Shaping a helical minibinder for a weevil peptidase domain

This site poses a problem of mixed chemistry: a binder must cover hydrophobic side chains, satisfy exposed backbone groups and accommodate scattered charges, all on one surface. The target was a papain-family (peptidase C1A) domain from a weevil of the family Curculionidae, and the binder was an 87-residue helical miniprotein. All the structures and outcomes described here were computed, by predicting each complex and assessing its interface, and none was measured.

Target sequence: MNKSDAFAIENSGESYVDIAEADEKGLELAIATLGPVAAAIDASKDGFQFYSDGIYYDPDCGRTQAEMNHAVLVVGYGQEPNGQKYWLVKNSYGPQWGIGGYVRMAKDANNHCGIANEASYPLV

Starting binder: MPRPPDLRFNRELKRAYLAEVARILKRHGASREEIADLYQASASAFIRLQRGLDADPEDIREVYRDPRRRRILEEGLRVLEELLRRQ

Predicted starting complex, target first:
């Protein structure tokens, strides 16, 4: 498989791979082929801060680079029986937050919270 | 608290910093779990400092409870400080 065809790889040098800005398909492929990916999001909304279950979606969540204020680890993705898609995201607020320390964030919802804006994977 | 800078102007700084973090992780022989957790904590520290926001100390406090993770994160933060001085 040619990874440059599947998600537009920016020239990141030898130490990490960038996923093209706002490319949720590129992010999906990177997770499936490389493993967990660090992503920047807007985590400022109360719905994120007090997340407890379900698929997180807030239409007011920031989607621009200037609105990114927190980094998380995207570890997977899935789809509910009702068709709603989500990213499986590990947060850093401890295991008591969210679902065992995880949040399901709306996927393929127009780059919700900017999740595909600054995704990267370290080449270690 | 000052207004955060536009992160788009800091792409070169992000590249330099996270590249050094990856090198630090490799030098320390970090496990897959350590790499994921410490890279994410390092990325979070970068974006918060670039935004001029109050740090969310929970990320950093959890890292600091493990002396090995603390040393690795602190090494990366020293690199970030040096890179910021050159801006």
């Amino acid at each position: 498989m040619n990874k440059s065809d599947a998600f537009a790889i920016e020239n990141s040098g030898e130490s990490y791979v960038d996923i093209a800005e706002a490319d949720e398909k590129g992010l999906e492929l990177a997770i499936a082929t490389l493993g967990p990916v660090a992503a920047a999001i807007d985590a400022s909304k109360d719905g994120f801060q007090f997340y407890s279950d379900g698929i997180y979606y807030d239409p007011d969540c920031g989607r621009t680079q200037a609105e990114m204020n927190h980094a998380v680890l995207v570890v997977g993705y899935g789809q509910e029986p009702n068709g709603q898609k989500y990213w499986l995201v590990k947060n850093s607020y401890g295991p008591q937050w969210g679902i065992g320390g995880y949040v399901r964030m709306a996927k393929d919802a127009n780059n919700h919270c900017g999740i595909a804006n600054e995704a990267s994977y370290p080449l270690v | 608290m000052p207004r955060p800078p536009d992160l788009r102007f800091n792409r070169e700084l992000k590249r330099a910093y996270l590249a050094e973090v990856a090198r630090i992780l490799k030098r320390h022989g970090a496990s897959r779990e350590e790499i994921a957790d410490l890279y994410q904590a390092s990325a979070s520290a970068f974006i918060r400092l670039q935004r001029g926001l109050d740090a969310d100390p929970e990320d950093i406090r959890e890292v600091y409870r493990d002396p090995r993770r603390r040393r690795i994160l602190e090494e990366g933060l020293r690199v970030l400080e040096e890179l910021l001085r050159r801006q």

In the starting model, the binder's first helix lay against the target's Ser15, Tyr16 and Val124. Its second helix made most of the contacts, running from the target's Pro122 across the strand bearing Ala71 and Leu73 to Ala66, while its third reached the target's Ser92 and Tyr93. Each round changed three binder residues in the running best, initially this design.

Round 1 put asparagine in place of Arg15, phenylalanine in place of Tyr39 and aspartate in place of Gln40, and predicted binding was reduced. No reliable pose emerged, so explanations rest on the old contacts. Phenylalanine lacks the hydroxyl that probably linked Tyr39 to the target's Ser120, and aspartate may be too short to reach the target's Ala71 backbone as Gln40 had.

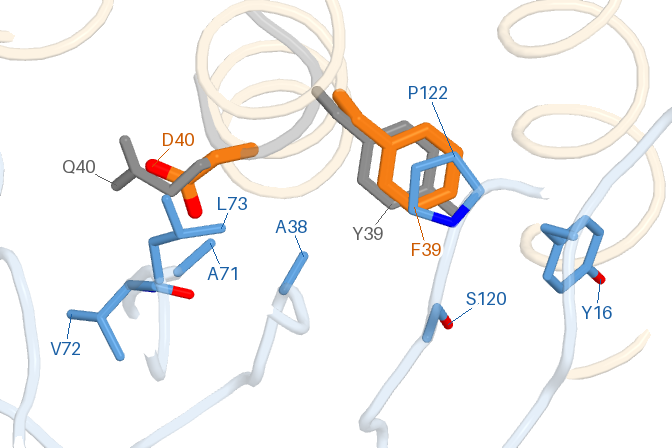
Phenylalanine in place of Tyr39 and aspartate in place of Gln40 near the target's Ala71 and Ser120, with old side chains gray, new ones orange and target residues blue. The close-ups each come from a single predicted structure, whose polar contacts are dashed; the description keeps to bonds found in a majority of the models.

Round 2, with methionine in place of Tyr39, glycine in place of Ile47 and phenylalanine in place of Asp56, was predicted to be damaging. The binder's placement became uncertain. Its second helix had given up both an aromatic ring against the target's Pro122 and a branched side chain against the target's Ala40 and Asn69.

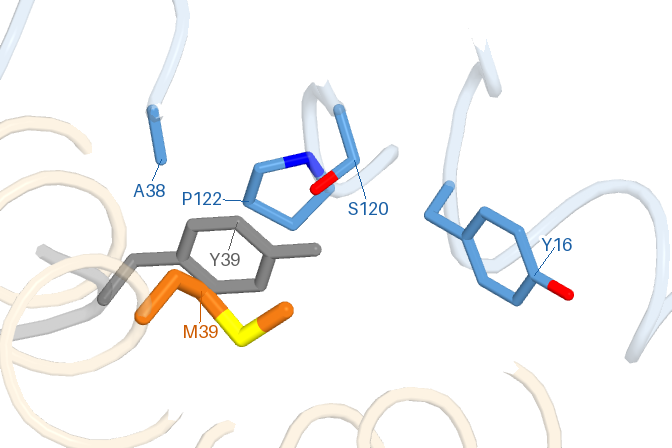
Methionine in place of Tyr39, with the target's Tyr16, Ser120 and Pro122.

Predicted binding fell in round 3, which used leucine in place of Ile47 and alanine in place of both Arg48 and Gln50. These last two second-helix residues had made little or no contact, so the old interface offers little to explain why no dependable pose was found.

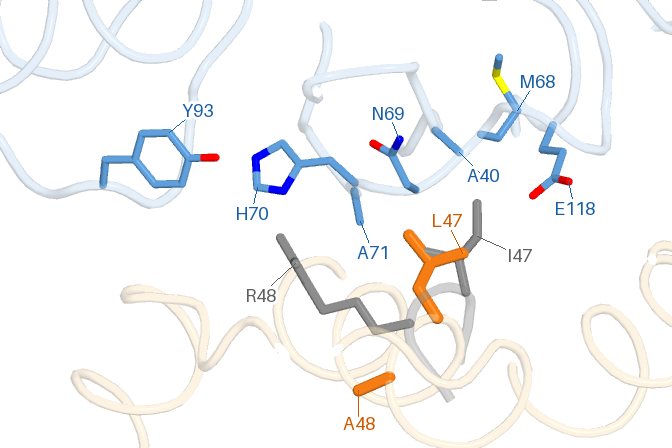
Leucine in place of Ile47 and alanine in place of Arg48, near the target's Ala40 and Asn69.

In round 4, proline in place of Ala22, valine in place of Leu25 and glutamate in place of Ile47 reduced predicted binding. The pose was unresolved. Proline could have distorted the first helix beside the target's Ser15, and glutamate brought charge to a hydrophobic packing position.

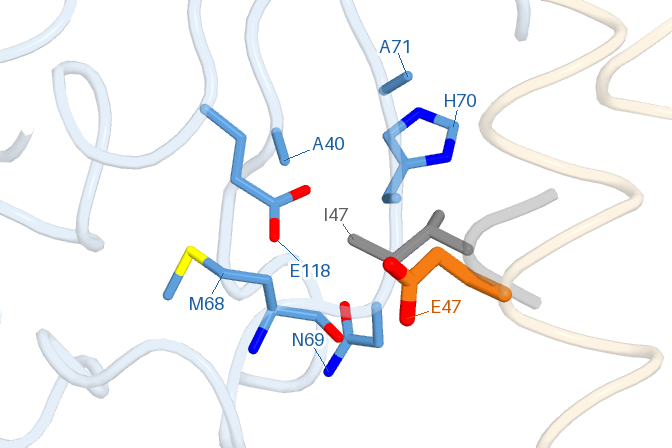
Glutamate in place of Ile47, overlaid on the earlier pose beside the target's Ala40, Asn69 and Glu118.

Round 5 tried lysine in place of Arg8, leucine in place of Arg48 and histidine in place of Leu53, a set predicted to be damaging. Arg48 and the loop residue Leu53 had only grazed the target's Asn69, and Arg8 had no lasting partner, so the contacts do not account for the uncertain pose.

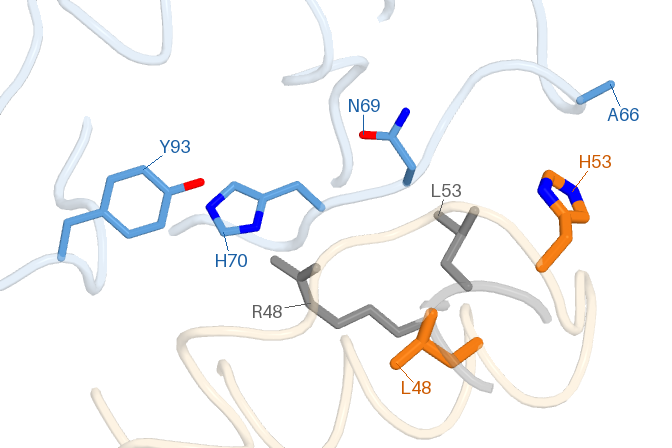
Leucine in place of Arg48 and histidine in place of Leu53, near the target's Asn69 and His70.

With isoleucine in place of Ala19, arginine in place of Ser44 and glutamate in place of Arg51, round 6 lowered predicted binding. The model could not settle on a pose. Arg51, late in the second helix, had hydrogen-bonded to the backbone of the target's Ala66 and Met68, and a carboxylate cannot donate such bonds.

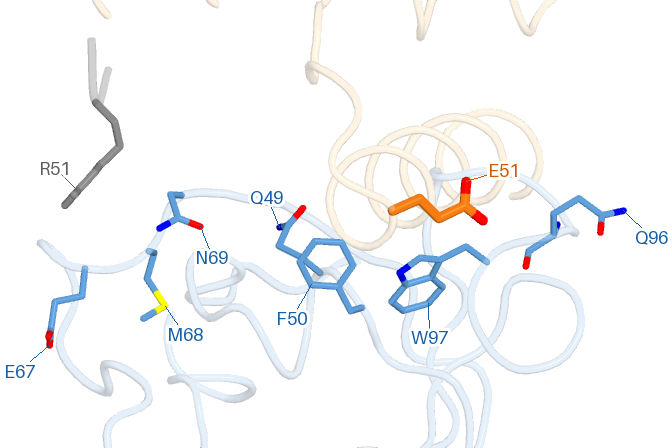
Glutamate in place of Arg51, overlaid on the earlier pose near the target's Met68 and Asn69.

Round 7 introduced valine in place of Ala22, glutamate in place of Ser44 and leucine in place of Ile47, and predicted binding was essentially unchanged. Val22 added packing on the target's Pro122, Glu44 hydrogen-bonded to the target's Ala71 backbone, and Leu47 traded the target's Ala40 for Met68 and His70. These contacts brought no clear gain, and the starting design remained the running best.

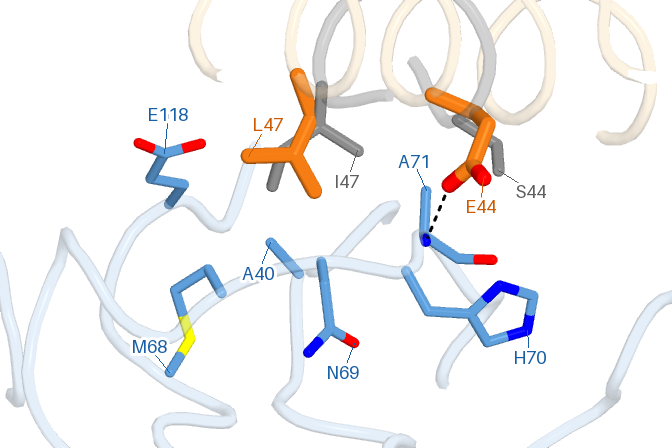
Leucine in place of Ile47 and glutamate in place of Ser44, beside the target's Met68, His70 and Ala71.

Round 8 placed isoleucine in place of Leu25, tyrosine in place of Arg32 and glutamine in place of Leu53, and was predicted to be damaging. All three sat at the margins of the interface, leaving the lack of a trustworthy pose unexplained.

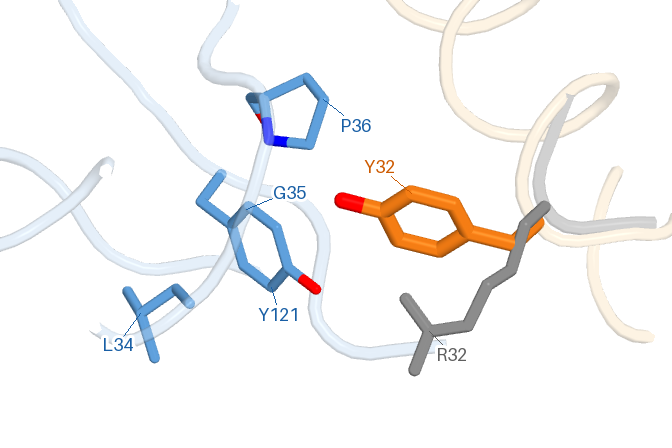
Tyrosine in place of Arg32, overlaid on the earlier pose near the target's Pro36 and Tyr121.

Methionine in place of Tyr39, tryptophan in place of Ser44 and tyrosine in place of Ile47 reduced predicted binding in round 9. No pose was convincing. Large rings on neighboring helical turns may have crowded the target's Asn69 and Ala71, while position 39 lost its own ring.

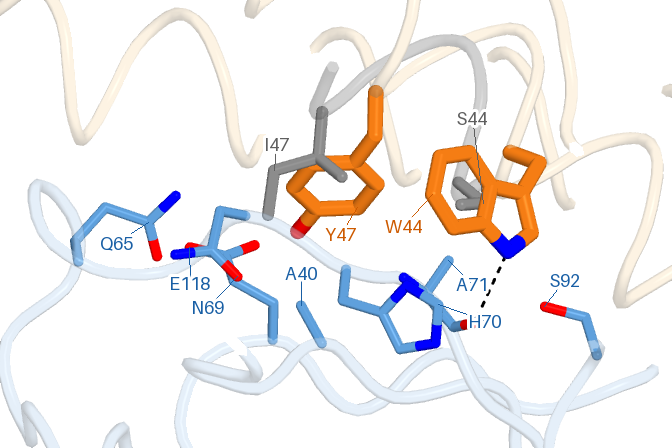
Tyrosine in place of Ile47 and tryptophan in place of Ser44, near the target's Asn69 and Ala71.

Round 10 brought tryptophan in place of Tyr39, asparagine in place of Asp56 and arginine in place of Glu58, and predicted binding was greatly improved. Trp39 kept contact with the target's Pro122 and a hydrogen bond to its Ser120, and spread onto its Tyr16 and Tyr121. On the third helix, Arg58 still packed on the target's Tyr93 and added a hydrogen bond to its Gln49, while Asn56, in a loop, had no steady partner. The binder's Phe9 and Arg11 also engaged the target's Glu118. The broader ring and the new bond plausibly both helped, though neither was tested alone. This became the running best.

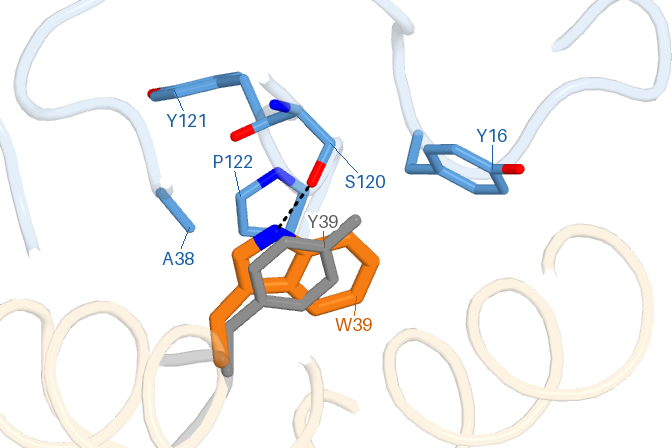
Tryptophan in place of Tyr39, among the target's Tyr16, Ser120, Tyr121 and Pro122.

In round 11, asparagine in place of Phe9, histidine in place of Arg51 and lysine in place of Asp59 were predicted to be severely damaging. Asn9 lost the loop's packing on the target's Gln65 and Glu118, and the binder's Arg11 and Lys14 lost their salt bridges to Glu118. His51 kept backbone bonds to the target's Ala66 and Met68 but not Gln65. The binder's amino-terminal region seems to have lost its hold.

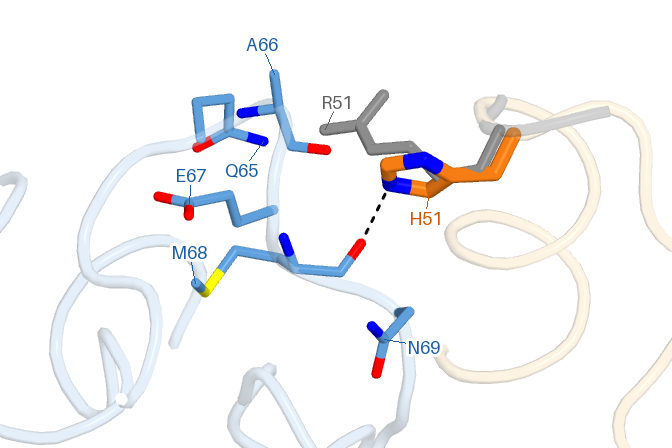
Histidine in place of Arg51, beside the target's Gln65, Ala66 and Met68.

Predicted binding dropped sharply in round 12, with tryptophan in place of Glu33, asparagine in place of Ile47 and histidine in place of Asn56. Trp33 found the target's Pro36, Leu73 and Val75, and Asn47 exchanged its packing for a hydrogen bond to the target's Glu118. The pose shifted, however, and the binder's Phe9 and Arg11 left Glu118, so the new contacts apparently came at the expense of the existing fit.

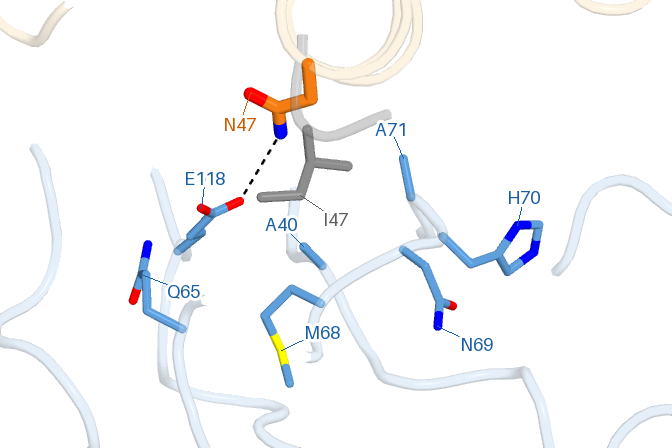
Asparagine in place of Ile47, with the target's Ala40, Met68, Asn69 and Glu118.

Round 13 reworked the first helix with arginine in place of Lys14, proline in place of Arg23 and phenylalanine in place of Lys26, and predicted binding was reduced. Arg14 preserved salt bridges to the target's Asp18 and Glu118, and Phe26 covered the target's Pro122 through Val124. Yet the binder's Arg11, Leu25 and Ile35 lost contacts, perhaps because proline bent the helix or the ring displaced its neighbors.

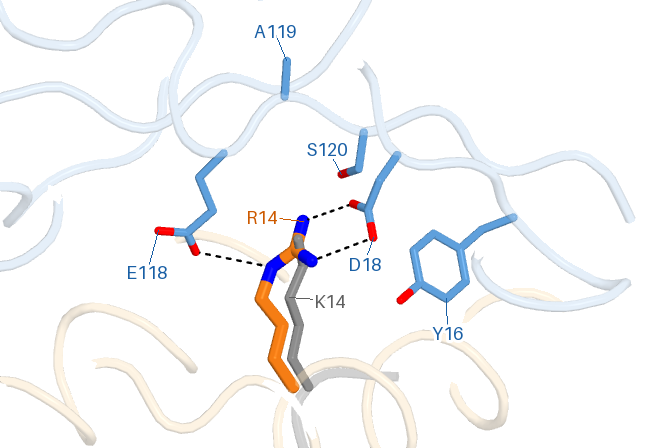
Arginine in place of Lys14, near the target's Asp18 and Glu118.

Methionine in place of Leu18, valine in place of Ala22 and arginine in place of Gln40 were predicted to be advantageous in round 14. Met18 stayed on the target's Tyr16, and Val22 added packing on the target's Val124. Arg40 kept the backbone bond to the target's Ala71 and the packing from there to Leu73, but lost a bond to its Ser92. Fuller hydrophobic packing may have helped, although Val22 had also appeared in the neutral round 7. All three changes entered the running best.

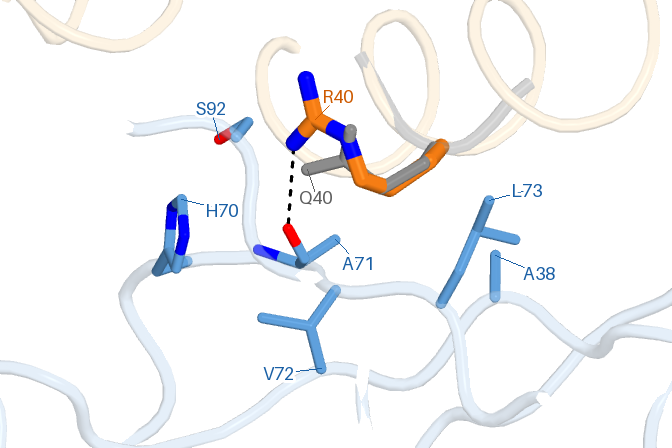
Arginine in place of Gln40, along the target's Ala71, Val72 and Leu73.

Round 15 used tryptophan in place of Ser44, leucine in place of Asn56 and histidine in place of Glu62, and predicted binding was strongly reduced. As in round 9, a design carrying Trp44 had no reliable pose. Ser44 had hydrogen-bonded to the target's Ala71 backbone, in a space that may admit flexible glutamate but not a bulky ring.

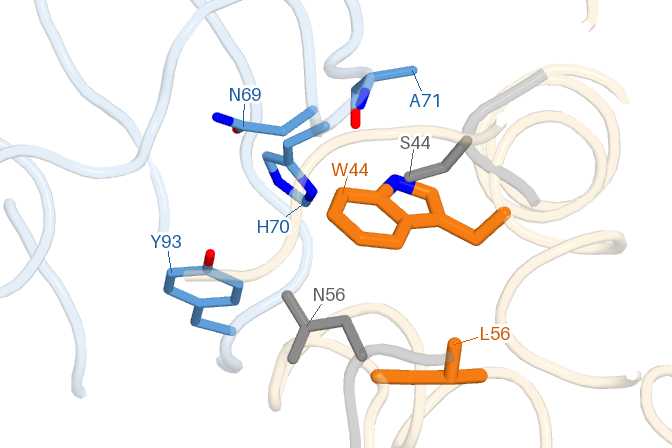
Tryptophan in place of Ser44 and leucine in place of Asn56, overlaid on the earlier pose near the target's His70, Ala71 and Tyr93.

For round 16, tryptophan in place of Asp37, asparagine in place of Arg48 and histidine in place of Asp59 were predicted to be highly damaging. Trp37 packed on the target's Lys90 but could not form the salt bridge, Asn48 lost the bond to the target's Asn69 backbone, and His59 lost the bond to the target's Ser92. The binder's Arg40 and Ser44 also lost their bonds to the target's Ala71, suggesting that the whole polar seam had loosened.

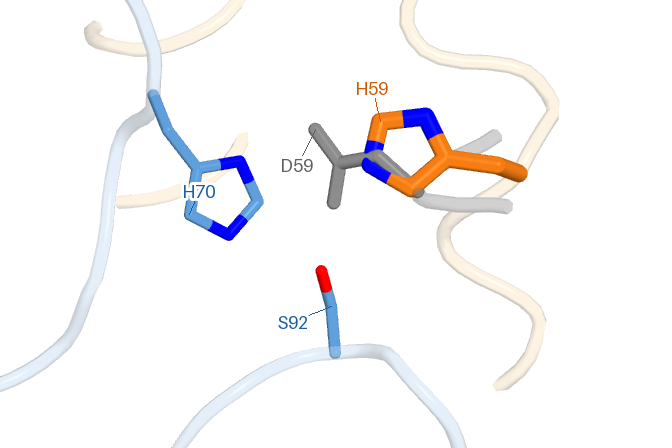
Histidine in place of Asp59, near the target's His70 and Ser92.

Round 17, with tyrosine in place of Trp39, glutamine in place of Arg51 and glutamate in place of Arg58, greatly reduced predicted binding. Tyr39 lost the target's Tyr121 and the bond to its Ser120 backbone, and Glu58 lost the target's Gln49. Gln51 kept its backbone bonds but no longer packed on the target's Ala66. Undoing two changes from round 10 supported their value without separating them.

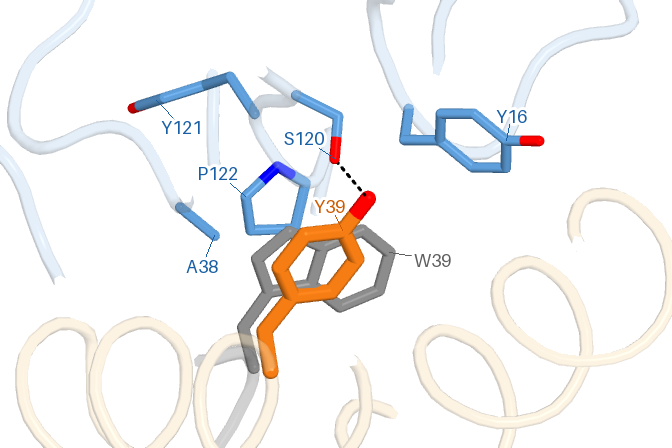
Tyrosine in place of Trp39, among the target's Tyr16, Ser120, Tyr121 and Pro122.

Lysine in place of Arg15, leucine in place of Asp37 and glutamate in place of Arg58 were predicted to be very damaging in round 18. Position 15 only brushed the target's Tyr16 either way. Leu37 gave up the salt bridge to the target's Lys90, and Glu58 left the target's Gln49 and Tyr93. Trp39 was still present, so its ring was apparently not enough to offset these losses.

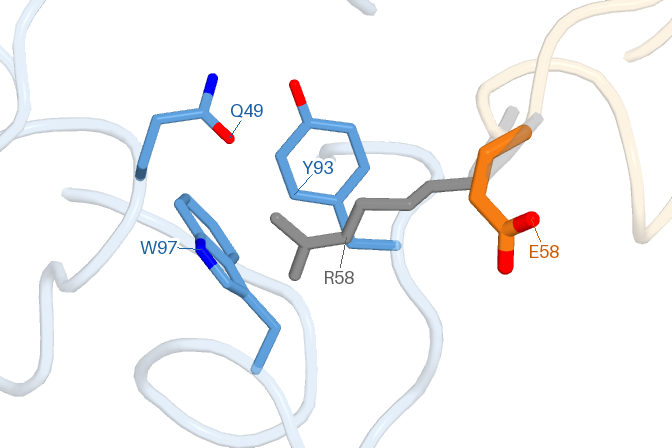
Glutamate in place of Arg58, near the target's Gln49, Tyr93 and Trp97.

Round 19 put tyrosine in place of Phe9, leucine in place of Ala36 and lysine in place of Glu62, and predicted binding declined. Tyr9 gained a hydrogen bond to the target's Glu118, but the binder's Arg11 lost its salt bridge there, possibly through competition. Leu36 added packing on the target's Pro36, while Lys62 lost contact with the target's Gly94.

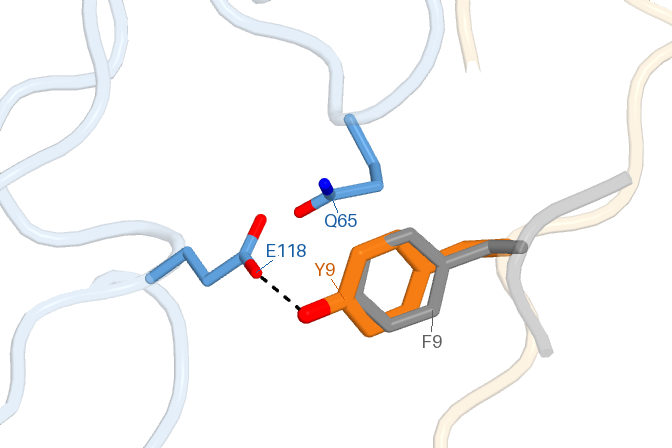
Tyrosine in place of Phe9, beside the target's Gln65 and Glu118.

The best design overall came from round 14 and carried Met18, Val22, Trp39, Arg40, Asn56 and Arg58. Its modelled interface was confident, and its predicted binding was greatly improved over the start.

Final binder: MPRPPDLRFNRELKRAYMAEVVRILKRHGASREEIADLWRASASAFIRLQRGLDANPRDIREVYRDPRRRRILEEGLRVLEELLRRQ

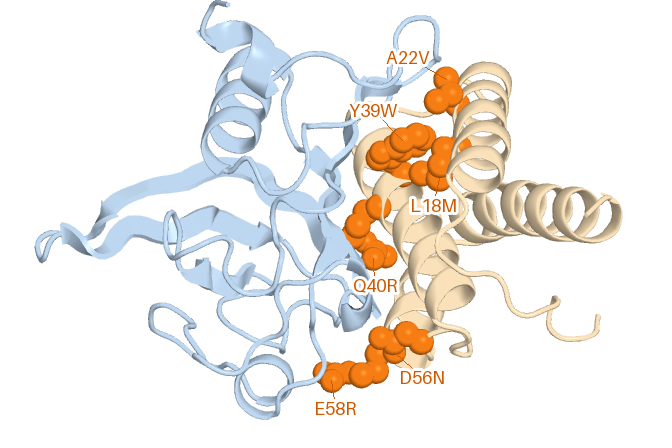
The final complex, with the target pale blue, the binder pale orange and side chains differing from the start as orange spheres.

Taken as combinations, the predictions favored a broad aromatic donor, tryptophan, at binder position 39, against the target's Tyr16 and Ser120 through Pro122. They favored aliphatic packing at binder positions 18, 22 and 47, and hydrogen bonds to the target's backbone from Arg40, Ser44, Arg48 and Arg51. They also favored Asp37 opposite the target's Lys90, Arg58 reaching its Gln49 and Tyr93, and Phe9, Arg11 and Lys14 around its Glu118. The predictions disfavored designs with proline in the first helix, tryptophan at 44, glycine or polar residues at 47, or replacements for Asp37 and Arg51, and they did not reward new contacts that displaced established ones.